Researcher: The target is a TfoX N-terminal domain-containing protein from Pseudomonadota.

Target sequence: MASDPGIVAFILEQIASAGDVRARPMFGEYGLYCDDRMVAMVCDDQLFVKPTPGGRAYVSAGADAGAVDEAPRYPGAKPCLLIDADRWDDADWLAGLVRISAAELPLPKPKAPKPKVPKTPKPRPPR

Starting minibinder: GEEELKEFVREFAATGTPDFVEFAIYNLLRLYASRIVELAKKGEDEEELKSEIRGYGGIAKFLEETPELREMFLRINKVVLEQMKKALQ

The predicted pose of the binder on its target:
């Protein structure tokens, strides 16, 4: 249904060392950004990290390689790395994953100057 | 209002990546759907339920009529409607 802002704040704290991290609310859920790339989504209090080749290798390299599943947010969507809440307490590991995803994901549209994006459903389109 | 929401949807469709657009559309439809399910199960405020159903229908019609979003919307809408049916059983 929706995600708890407290969970989002905690995840942001855990990944803070990865770079310039922030959350963008989107209809009760959240996009998580690192260095202006959307690296993850928080949906139904679950953390979905966008997969990249380096990110997949990273999660497969640990002692609990089978503890990180790939799952879509809904049937038919592209799979993401579904990060179990037990892993969120390992800030160094989680920030490491986010750093890799940010490095491998393309930049969004050019940044300057763009209108502020409100948390409400009425932002102006940048063009 | 509804026009402000449509303007917001046009903006993210024009400027967002496909993954971002999909995320936003899914969340938007689920927001309406979850409120409809909650109100329908409570049975306490029929006017608010009708308003939410009209809201879903209005946004769904807008998305279906927006060519660059139509296929993505139809796929997502099928999933969201099935989730609603299951939640109301």
């Amino acid at each position: 249904m929706a995600s708890d802002p407290g969970i989002v704040a905690f995840i942001l704290e855990q990944i803070a060392s990865a770079g310039d991290v922030r959350a963008r609310p989107m209809f009760g859920e959240y996009g998580l950004y690192c260095d202006d790339r959307m690296v993850a989504m928080v949906c139904d209090d679950q953390l979905f990290v966008k997969p990249t080749p380096g990110g997949r290798a990273y999660v497969s390299a640990g002692a609990d390689a089978g503890a990180v599943d790939e799952a879509p947010r809904y049937p038919g969507a592209k799979p993401c790395l579904l990060i179990d809440a037990d892993r969120w307490d390992d800030a160094d590991w989680l920030a490491g994953l986010v750093r890799i995803s940010a490095a491998e994901l393309p930049l969004p549209k050019p940044k300057a100057p763009k209108p502020k994006v409100p948390k409400t459903p009425k932002p102006r389109p940048p063009r | 209002g509804e026009e402000e929401l449509k303007e917001f949807v046009r903006e993210f469709a024009a400027t967002g990546t496909p993954d971002f657009v999909e995320f936003a559309i899914y969340n938007l439809l689920r927001l309406y759907a979850s409120r409809i399910v909650e109100l329908a199960k409570k049975g306490e405020d029929e006017e608010e339920l009708k308003s939410e159903i009209r809201g879903y229908g209005g946004i769904a019609k807008f998305l279906e009529e927006t060519p660059e979003l139509r296929e993505m919307f139809l796929r997502i809408n099928k999933v969201v409607l099935e989730q609603m049916k299951k939640a109301l059983q």

Modeller: Every structure and every verdict on binding here comes from prediction rather than measurement.

Researcher: The binder's Glu38, in helix 2, has no steady contact with the target. Glutamate 38 to isoleucine: good idea or bad idea for binding?

Modeller: Neither, really. Predicted binding holds steady. The pose shifts, but isoleucine finds no lasting partner either, which may be why it matters so little. The starting design remains our reference.

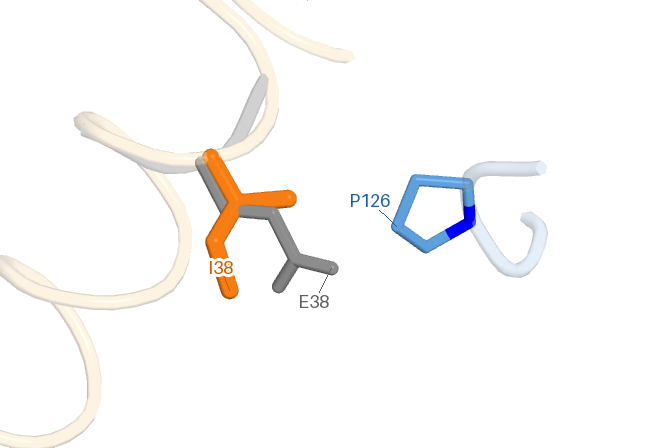
Glutamate 38 to isoleucine, with the old binder laid onto the new pose, the old side chain gray, the new one orange and target Pro126 blue. In every panel, a dashed line is a polar contact in that particular model; only those that persist from model to model count as bonds in the text.

Researcher: In helix 4, the binder's Gln83 just grazes target Tyr74. Tell me if glutamine 83 to asparagine compromises binding.

Modeller: No, modelled binding is intact. The shorter amide loses that marginal contact, while a shifted pose brings binder Phe23 against target Met38 and binder Ala24 against target Phe27. With no net gain, the reference stays.

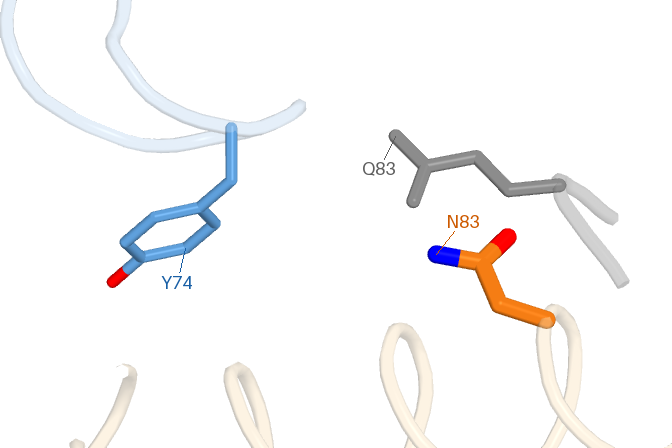
Glutamine 83 to asparagine, shown with target Tyr74.

Researcher: Binder Phe12, in helix 1, lightly touches target Phe27. Were the binder to carry phenylalanine 12 to isoleucine, how would it fare?

Modeller: Likely better than the reference, so this replacement is carried forward. Ile12 has no steady target contact, so its own contacts don't explain the gain. The pose shifts, and perhaps the smaller hydrophobic side chain lets helix 1 settle more favorably.

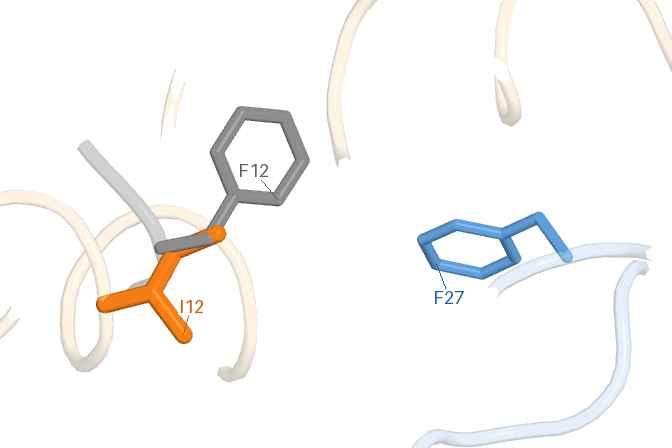
Phenylalanine 12 to isoleucine, shown with target Phe27.

Researcher: Binder Phe8 now lies against target Met26, Phe27 and the loop from Pro115 to Pro118. What consequence does phenylalanine 8 to valine have?

Modeller: Predicted binding becomes weaker, and Phe8 stays. Valine only brushes target Phe27, although binder Ala24 meets that ring in the altered pose. Valine is probably too short to span the two target surfaces that the aromatic ring connects.

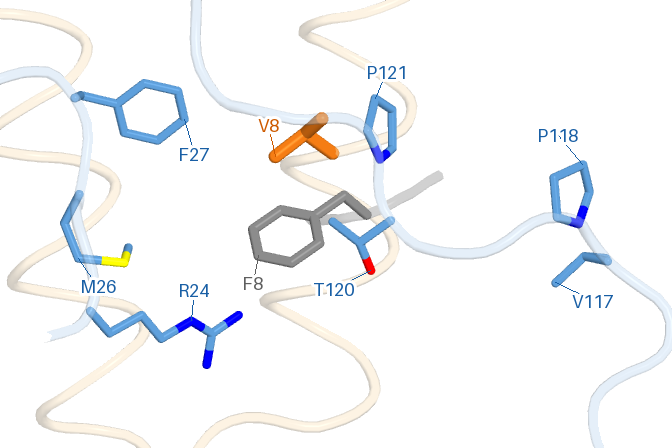
Phenylalanine 8 to valine, with target Met26, Phe27, Val117 and Pro118.

Researcher: In binder helix 2, Tyr26 rests on target Tyr74, while Tyr32 and Ser34 skim target Pro121 and Met1, respectively. What happens if we go with tyrosine 26 to leucine, tyrosine 32 to methionine and serine 34 to tryptophan?

Modeller: Binding is expected to get weaker, so none is kept. Leucine still meets target Tyr74, methionine has no stable partner, and tryptophan lies against target Met1. Binder Thr17 and Val79 also reach target Pro108 and Pro75. Losing the pairing of two tyrosine rings may be the cost, but this candidate cannot separate the three replacements.

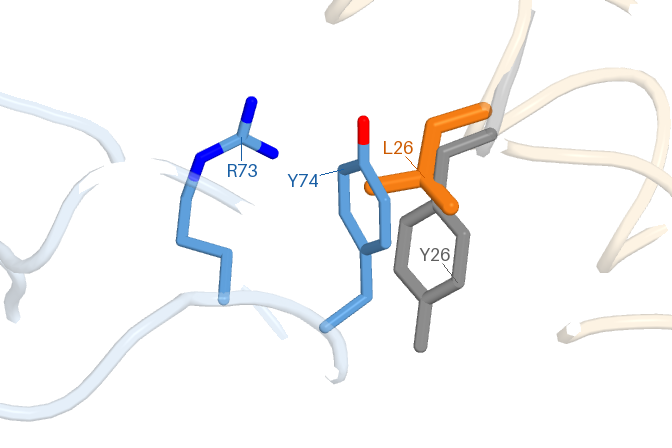
Tyrosine 26 to leucine, with target Arg73 and Tyr74.

Researcher: Binder Asn27 hydrogen-bonds to the backbone of target Met26 and sits against target Phe27 and Glu29. Is asparagine 27 to valine a good idea or a bad one?

Modeller: A bad idea; predicted binding drops sharply, and Asn27 stays. Valine still touches target Phe27 and Glu29, but its side chain cannot hydrogen-bond. The pose moves, and binder Phe23 loses target Tyr30. The amide probably holds helix 2 in register while satisfying a backbone group on the target's strand.

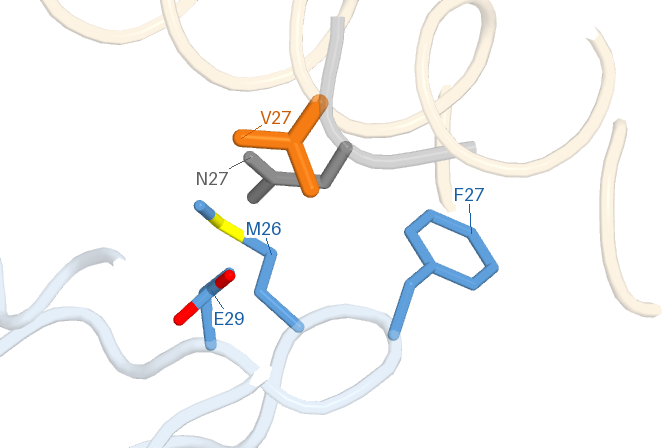
Asparagine 27 to valine, with target Met26, Phe27 and Glu29.

Researcher: Binder Glu22, in helix 2, leans on target Tyr74 and hydrogen-bonds to it. Tell me if glutamate 22 to aspartate compromises binding.

Modeller: It doesn't; it is predicted to strengthen it, and this candidate becomes the reference. Asp22 keeps both interactions and adds a salt bridge to target Arg73, while binder Tyr32 picks up target Thr120. A side chain one carbon shorter seems to put the same negative charge in a better place.

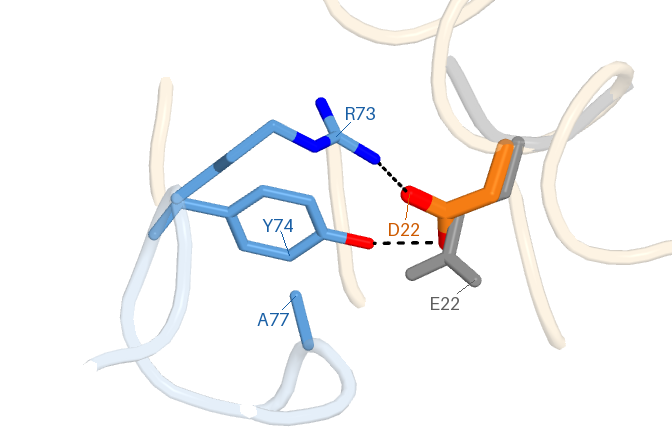
Glutamate 22 to aspartate, with target Arg73, Tyr74 and Ala77.

Researcher: Binder Leu5, in helix 1, nestles among target Phe27, Pro118, Thr120 and Pro121. Were the binder to carry leucine 5 to aspartate, how would it fare?

Modeller: Likely on par with the reference, which stays. Aspartate retains only target Phe27, and binder Phe8 loses target Pro115 through Val117. In the shifted pose, however, binder Val9 and Ile12 reach target Phe27 and Met26, and binder Glu11 forms a salt bridge with target Arg24. These gains plausibly offset the losses.

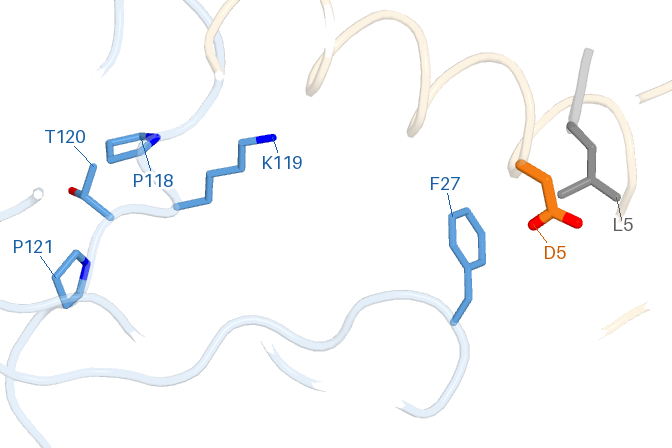
Leucine 5 to aspartate, with target Phe27, Pro118, Thr120 and Pro121.

Researcher: Binder Glu4 grazes target Pro118, binder Leu31 contacts target Phe27 and Thr120, and binder Tyr32 also meets that threonine. What consequence do glutamate 4 to proline, leucine 31 to methionine and tyrosine 32 to glutamate have together?

Modeller: None to speak of; computed binding is about the same, and they are not adopted. Proline still grazes target Pro118, methionine keeps target Phe27, and the new glutamate lies against target Pro121. Binder Glu48 loses target Pro123. Preserving hydrophobic cover on target Phe27 may matter more than the exact loop contacts.

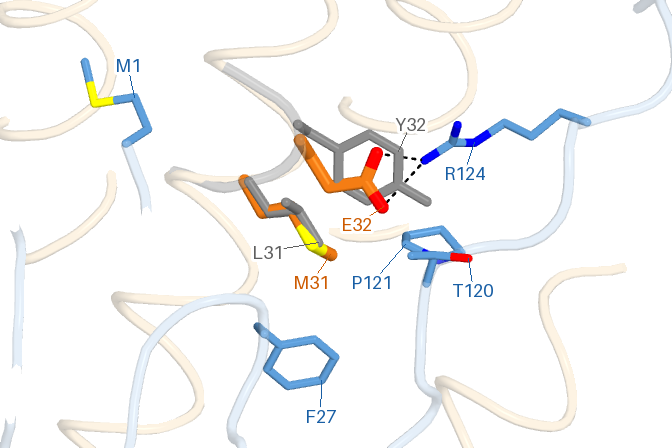
Leucine 31 to methionine and tyrosine 32 to glutamate, with target Phe27, Thr120 and Pro121.

Researcher: Binder Phe20 sits on target Arg24, Met26 and Met38. Binder Gly1 and Glu52 only brush target Pro121, the latter also Pro123. Glycine 1 to tyrosine, phenylalanine 20 to tryptophan and glutamate 52 to tryptophan: good idea or bad?

Modeller: Bad; modelled binding falls steeply, and the reference stands. Binder Tyr1 hydrogen-bonds to the backbone of target Lys119 and Thr120, and binder Trp52 meets target Lys122 and Pro123. But binder Trp20 loses target Met38, and binder Phe23 loses target Gly31. Extra loop contacts may not repay a poorer fit on the strands, though no single replacement can be blamed.

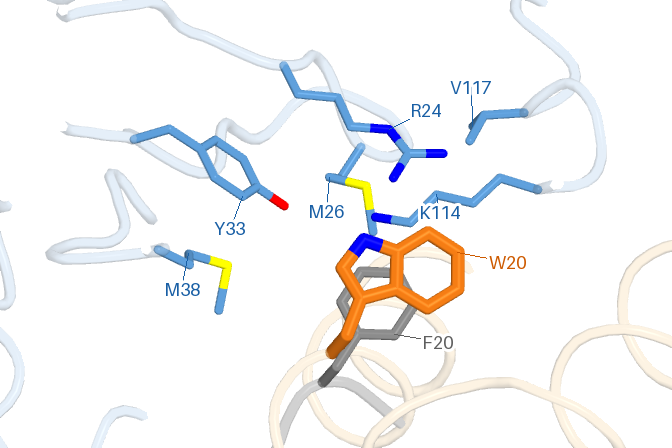
Phenylalanine 20 to tryptophan, with target Arg24, Met26, Tyr33 and Met38.

Researcher: Binder Leu28, in helix 2, presses against target Phe27. Tell me if leucine 28 to glutamine compromises binding.

Modeller: Yes, predicted binding is severely compromised, so glutamine is not kept. It still reaches the ring, but the pose shifts, and binder Leu5 and Phe8 lose part of their hold on the target's Pro115 to Pro118 stretch. A polar amide is probably costly to bury in this hydrophobic cluster.

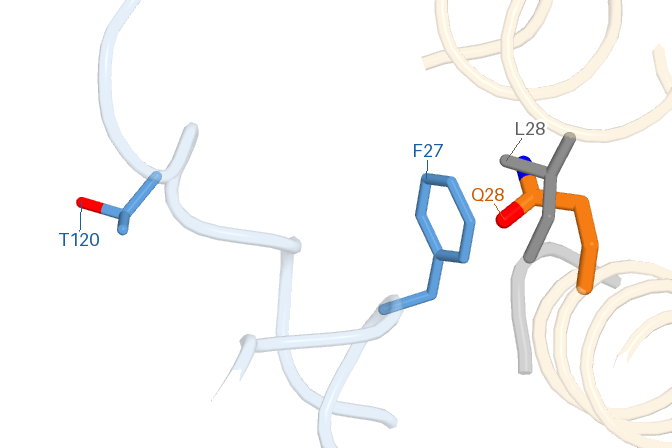
Leucine 28 to glutamine, with target Phe27 and Thr120.

Researcher: One turn along, binder Leu31 touches target Phe27 and Thr120. How would a candidate carrying leucine 31 to arginine fare?

Modeller: Likely worse than the reference, so Leu31 stays. Arginine hardly touches target Phe27, the pose moves, and binder Leu5 and Phe8 again shed loop contacts. Since methionine is tolerated here in combination, the position seems to prefer a nonpolar side chain to a charged one.

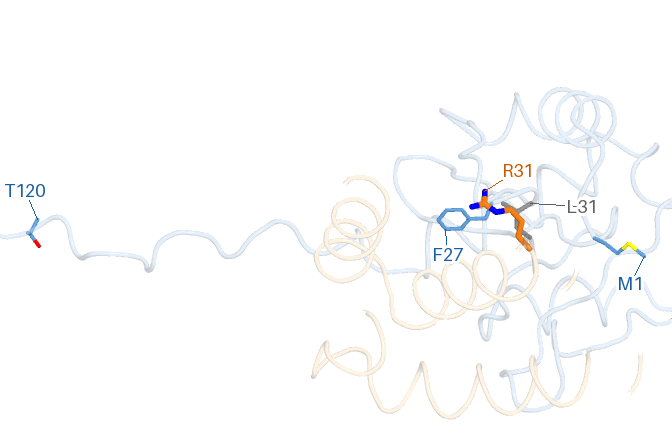
Leucine 31 to arginine, with target Met1, Phe27 and Thr120.

Researcher: Binder Asp22 has its salt bridge to target Arg73, plus a hydrogen bond and packing with target Tyr74. What consequence does aspartate 22 to glutamine have?

Modeller: Binding becomes much weaker in the prediction, and Asp22 is retained. Neutral glutamine preserves both tyrosine interactions but loses the salt bridge, and binder Glu48 loses target Pro123. Taken with glutamate, this suggests the position needs both a negative charge and the reach that pairs it with the arginine.

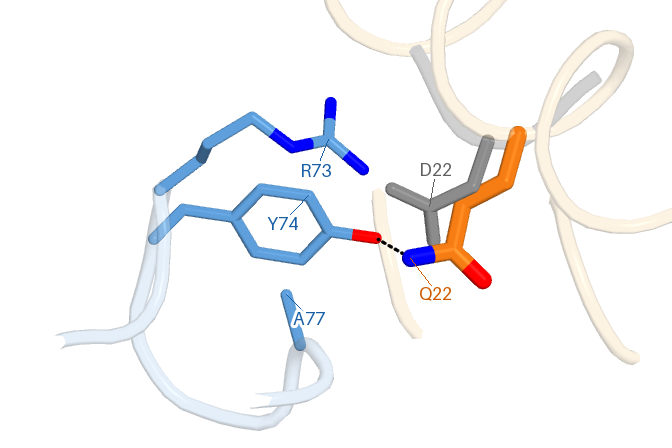
Aspartate 22 to glutamine, with target Arg73, Tyr74 and Ala77.

Researcher: At the binder's N terminus, Gly1 makes only glancing contact with target Pro121. What happens if we go with glycine 1 to tryptophan?

Modeller: Computed binding gets weaker, so glycine stays. Tryptophan settles against target Pro121 and Arg124, and those added contacts don't explain the decline.

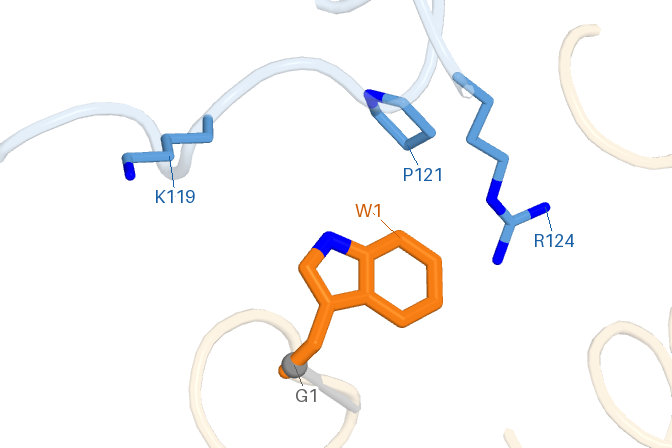
Glycine 1 to tryptophan, with target Lys119, Pro121 and Arg124.

Researcher: Binder Phe20 covers target Arg24, Met26 and Met38, binder Leu28 meets target Phe27, and binder Arg35 has no steady target partner. Phenylalanine 20 to glutamate, leucine 28 to methionine and arginine 35 to tyrosine: good idea or bad?

Modeller: Good idea; predicted affinity rises, and all three enter the reference. Binder Glu20 hydrogen-bonds to target Tyr33 and keeps target Met38. Binder Met28 stays on target Phe27 and, unlike glutamine, is nonpolar. Binder Tyr35 lies along target Lys122, which gains a salt bridge from binder Glu52. Binder Thr17 also reaches target Pro108, and binder Tyr32 trades target Thr120 for Pro121. The new polar pairings may help, but the credit belongs to the set.

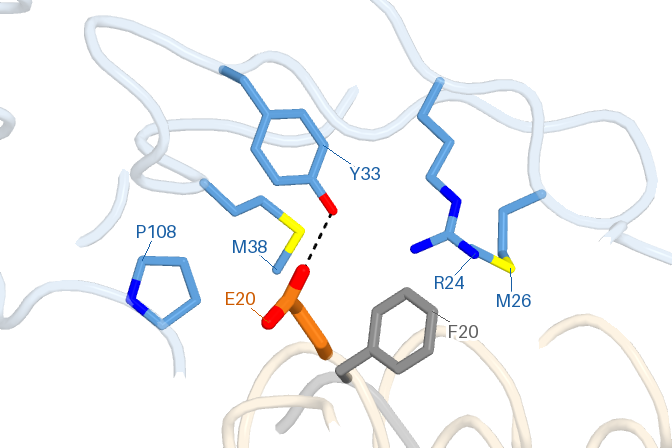
Phenylalanine 20 to glutamate, with target Arg24, Met26, Tyr33 and Met38.

Researcher: Binder Arg75, in helix 4, rests against target Gly76. Tell me if arginine 75 to valine compromises binding.

Modeller: No, binding is expected to stay about level, and the reference is unchanged. Valine only skims target Tyr74, and binder Leu5 loses target Pro121. The arginine's contact apparently contributes little.

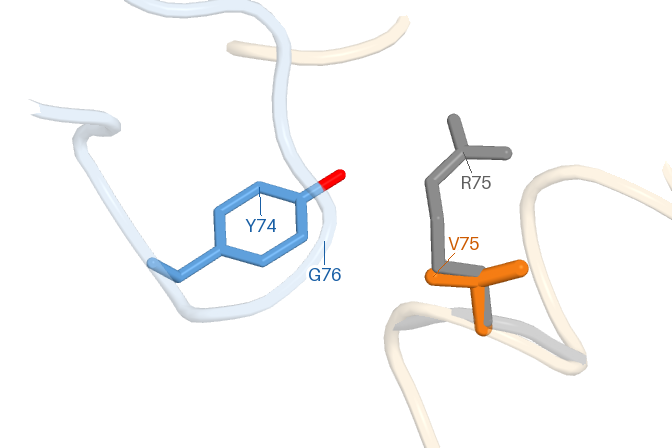
Arginine 75 to valine, with target Tyr74 and Gly76.

Researcher: Starting again from that contact with target Gly76, how would the binder fare with arginine 75 to isoleucine?

Modeller: Likely on par with the reference, so Arg75 remains. Isoleucine makes only faint contact with target Tyr74, Pro75 and Gly76. Both branched replacements suggest a peripheral position where charge and length count for little.

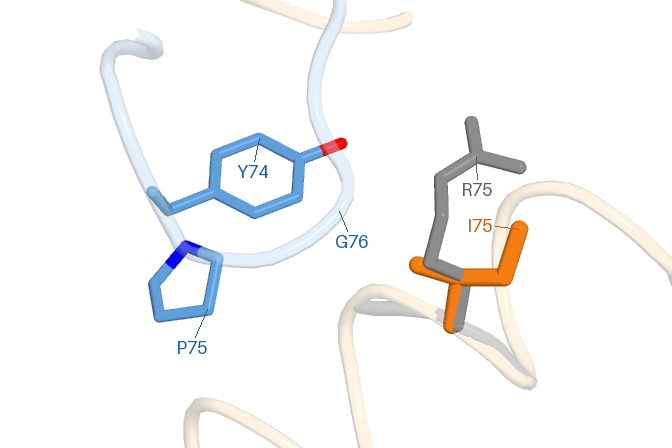
Arginine 75 to isoleucine, with target Tyr74, Pro75 and Gly76.

Researcher: Binder Ala14, in helix 1, just reaches target Lys109. What happens if we go with alanine 14 to leucine?

Modeller: Nothing really; predicted binding is roughly unchanged, and alanine stays. Leucine forms no lasting target contact, so its extra hydrophobic surface presumably goes unused.

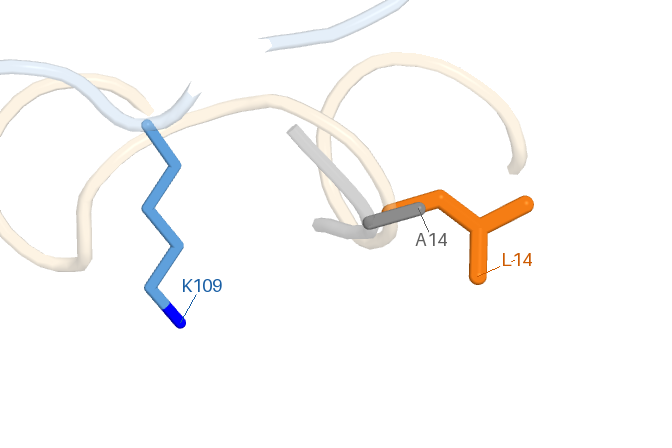
Alanine 14 to leucine, shown with target Lys109.

Researcher: Which candidate comes out best overall?

Modeller: The one combining phenylalanine 12 to isoleucine, glutamate 22 to aspartate, phenylalanine 20 to glutamate, leucine 28 to methionine and arginine 35 to tyrosine. It is predicted to bind far better than the start, and its interface is modelled with confidence.

Its sequence: GEEELKEFVREIAATGTPDEVDFAIYNMLRLYASYIVELAKKGEDEEELKSEIRGYGGIAKFLEETPELREMFLRINKVVLEQMKKALQ

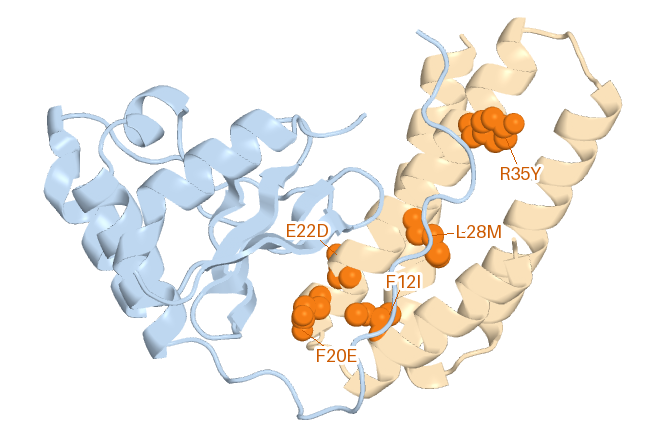
The whole final complex, with the target pale blue, the binder pale orange and the side chains that differ from the start as orange spheres.

Researcher: So what does this target want from a binder?

Modeller: The predictions favor a helix laid against the target's strands, with nonpolar side chains surrounding target Phe27. On the binder, that means a large ring at position 8 and leucine or methionine at 28 and 31. Binder Phe23, never varied, sits among target Met26, Tyr30, Met41 and Cys43.

They also favor precisely placed polar groups: binder Asn27 for the backbone of target Met26, and binder Asp22 for target Arg73 and Tyr74. Binder Glu20 and Tyr35 are supported only as a set with Met28. Further salt bridges, not tested by replacement, join binder Asp19 to target Lys50 and Lys78, and binder Arg30 to target Glu29 and Asp44.

On the binder, the predictions argue against shrinking position 8, putting polar or charged groups at 28 or 31, removing the hydrogen bond at 27, neutralizing 22 or adding a bulky aromatic at 1. The replacements at peripheral positions 14, 38, 75 and 83 make little difference, and extra contact with the target's C-terminal loop does not by itself mean stronger predicted binding.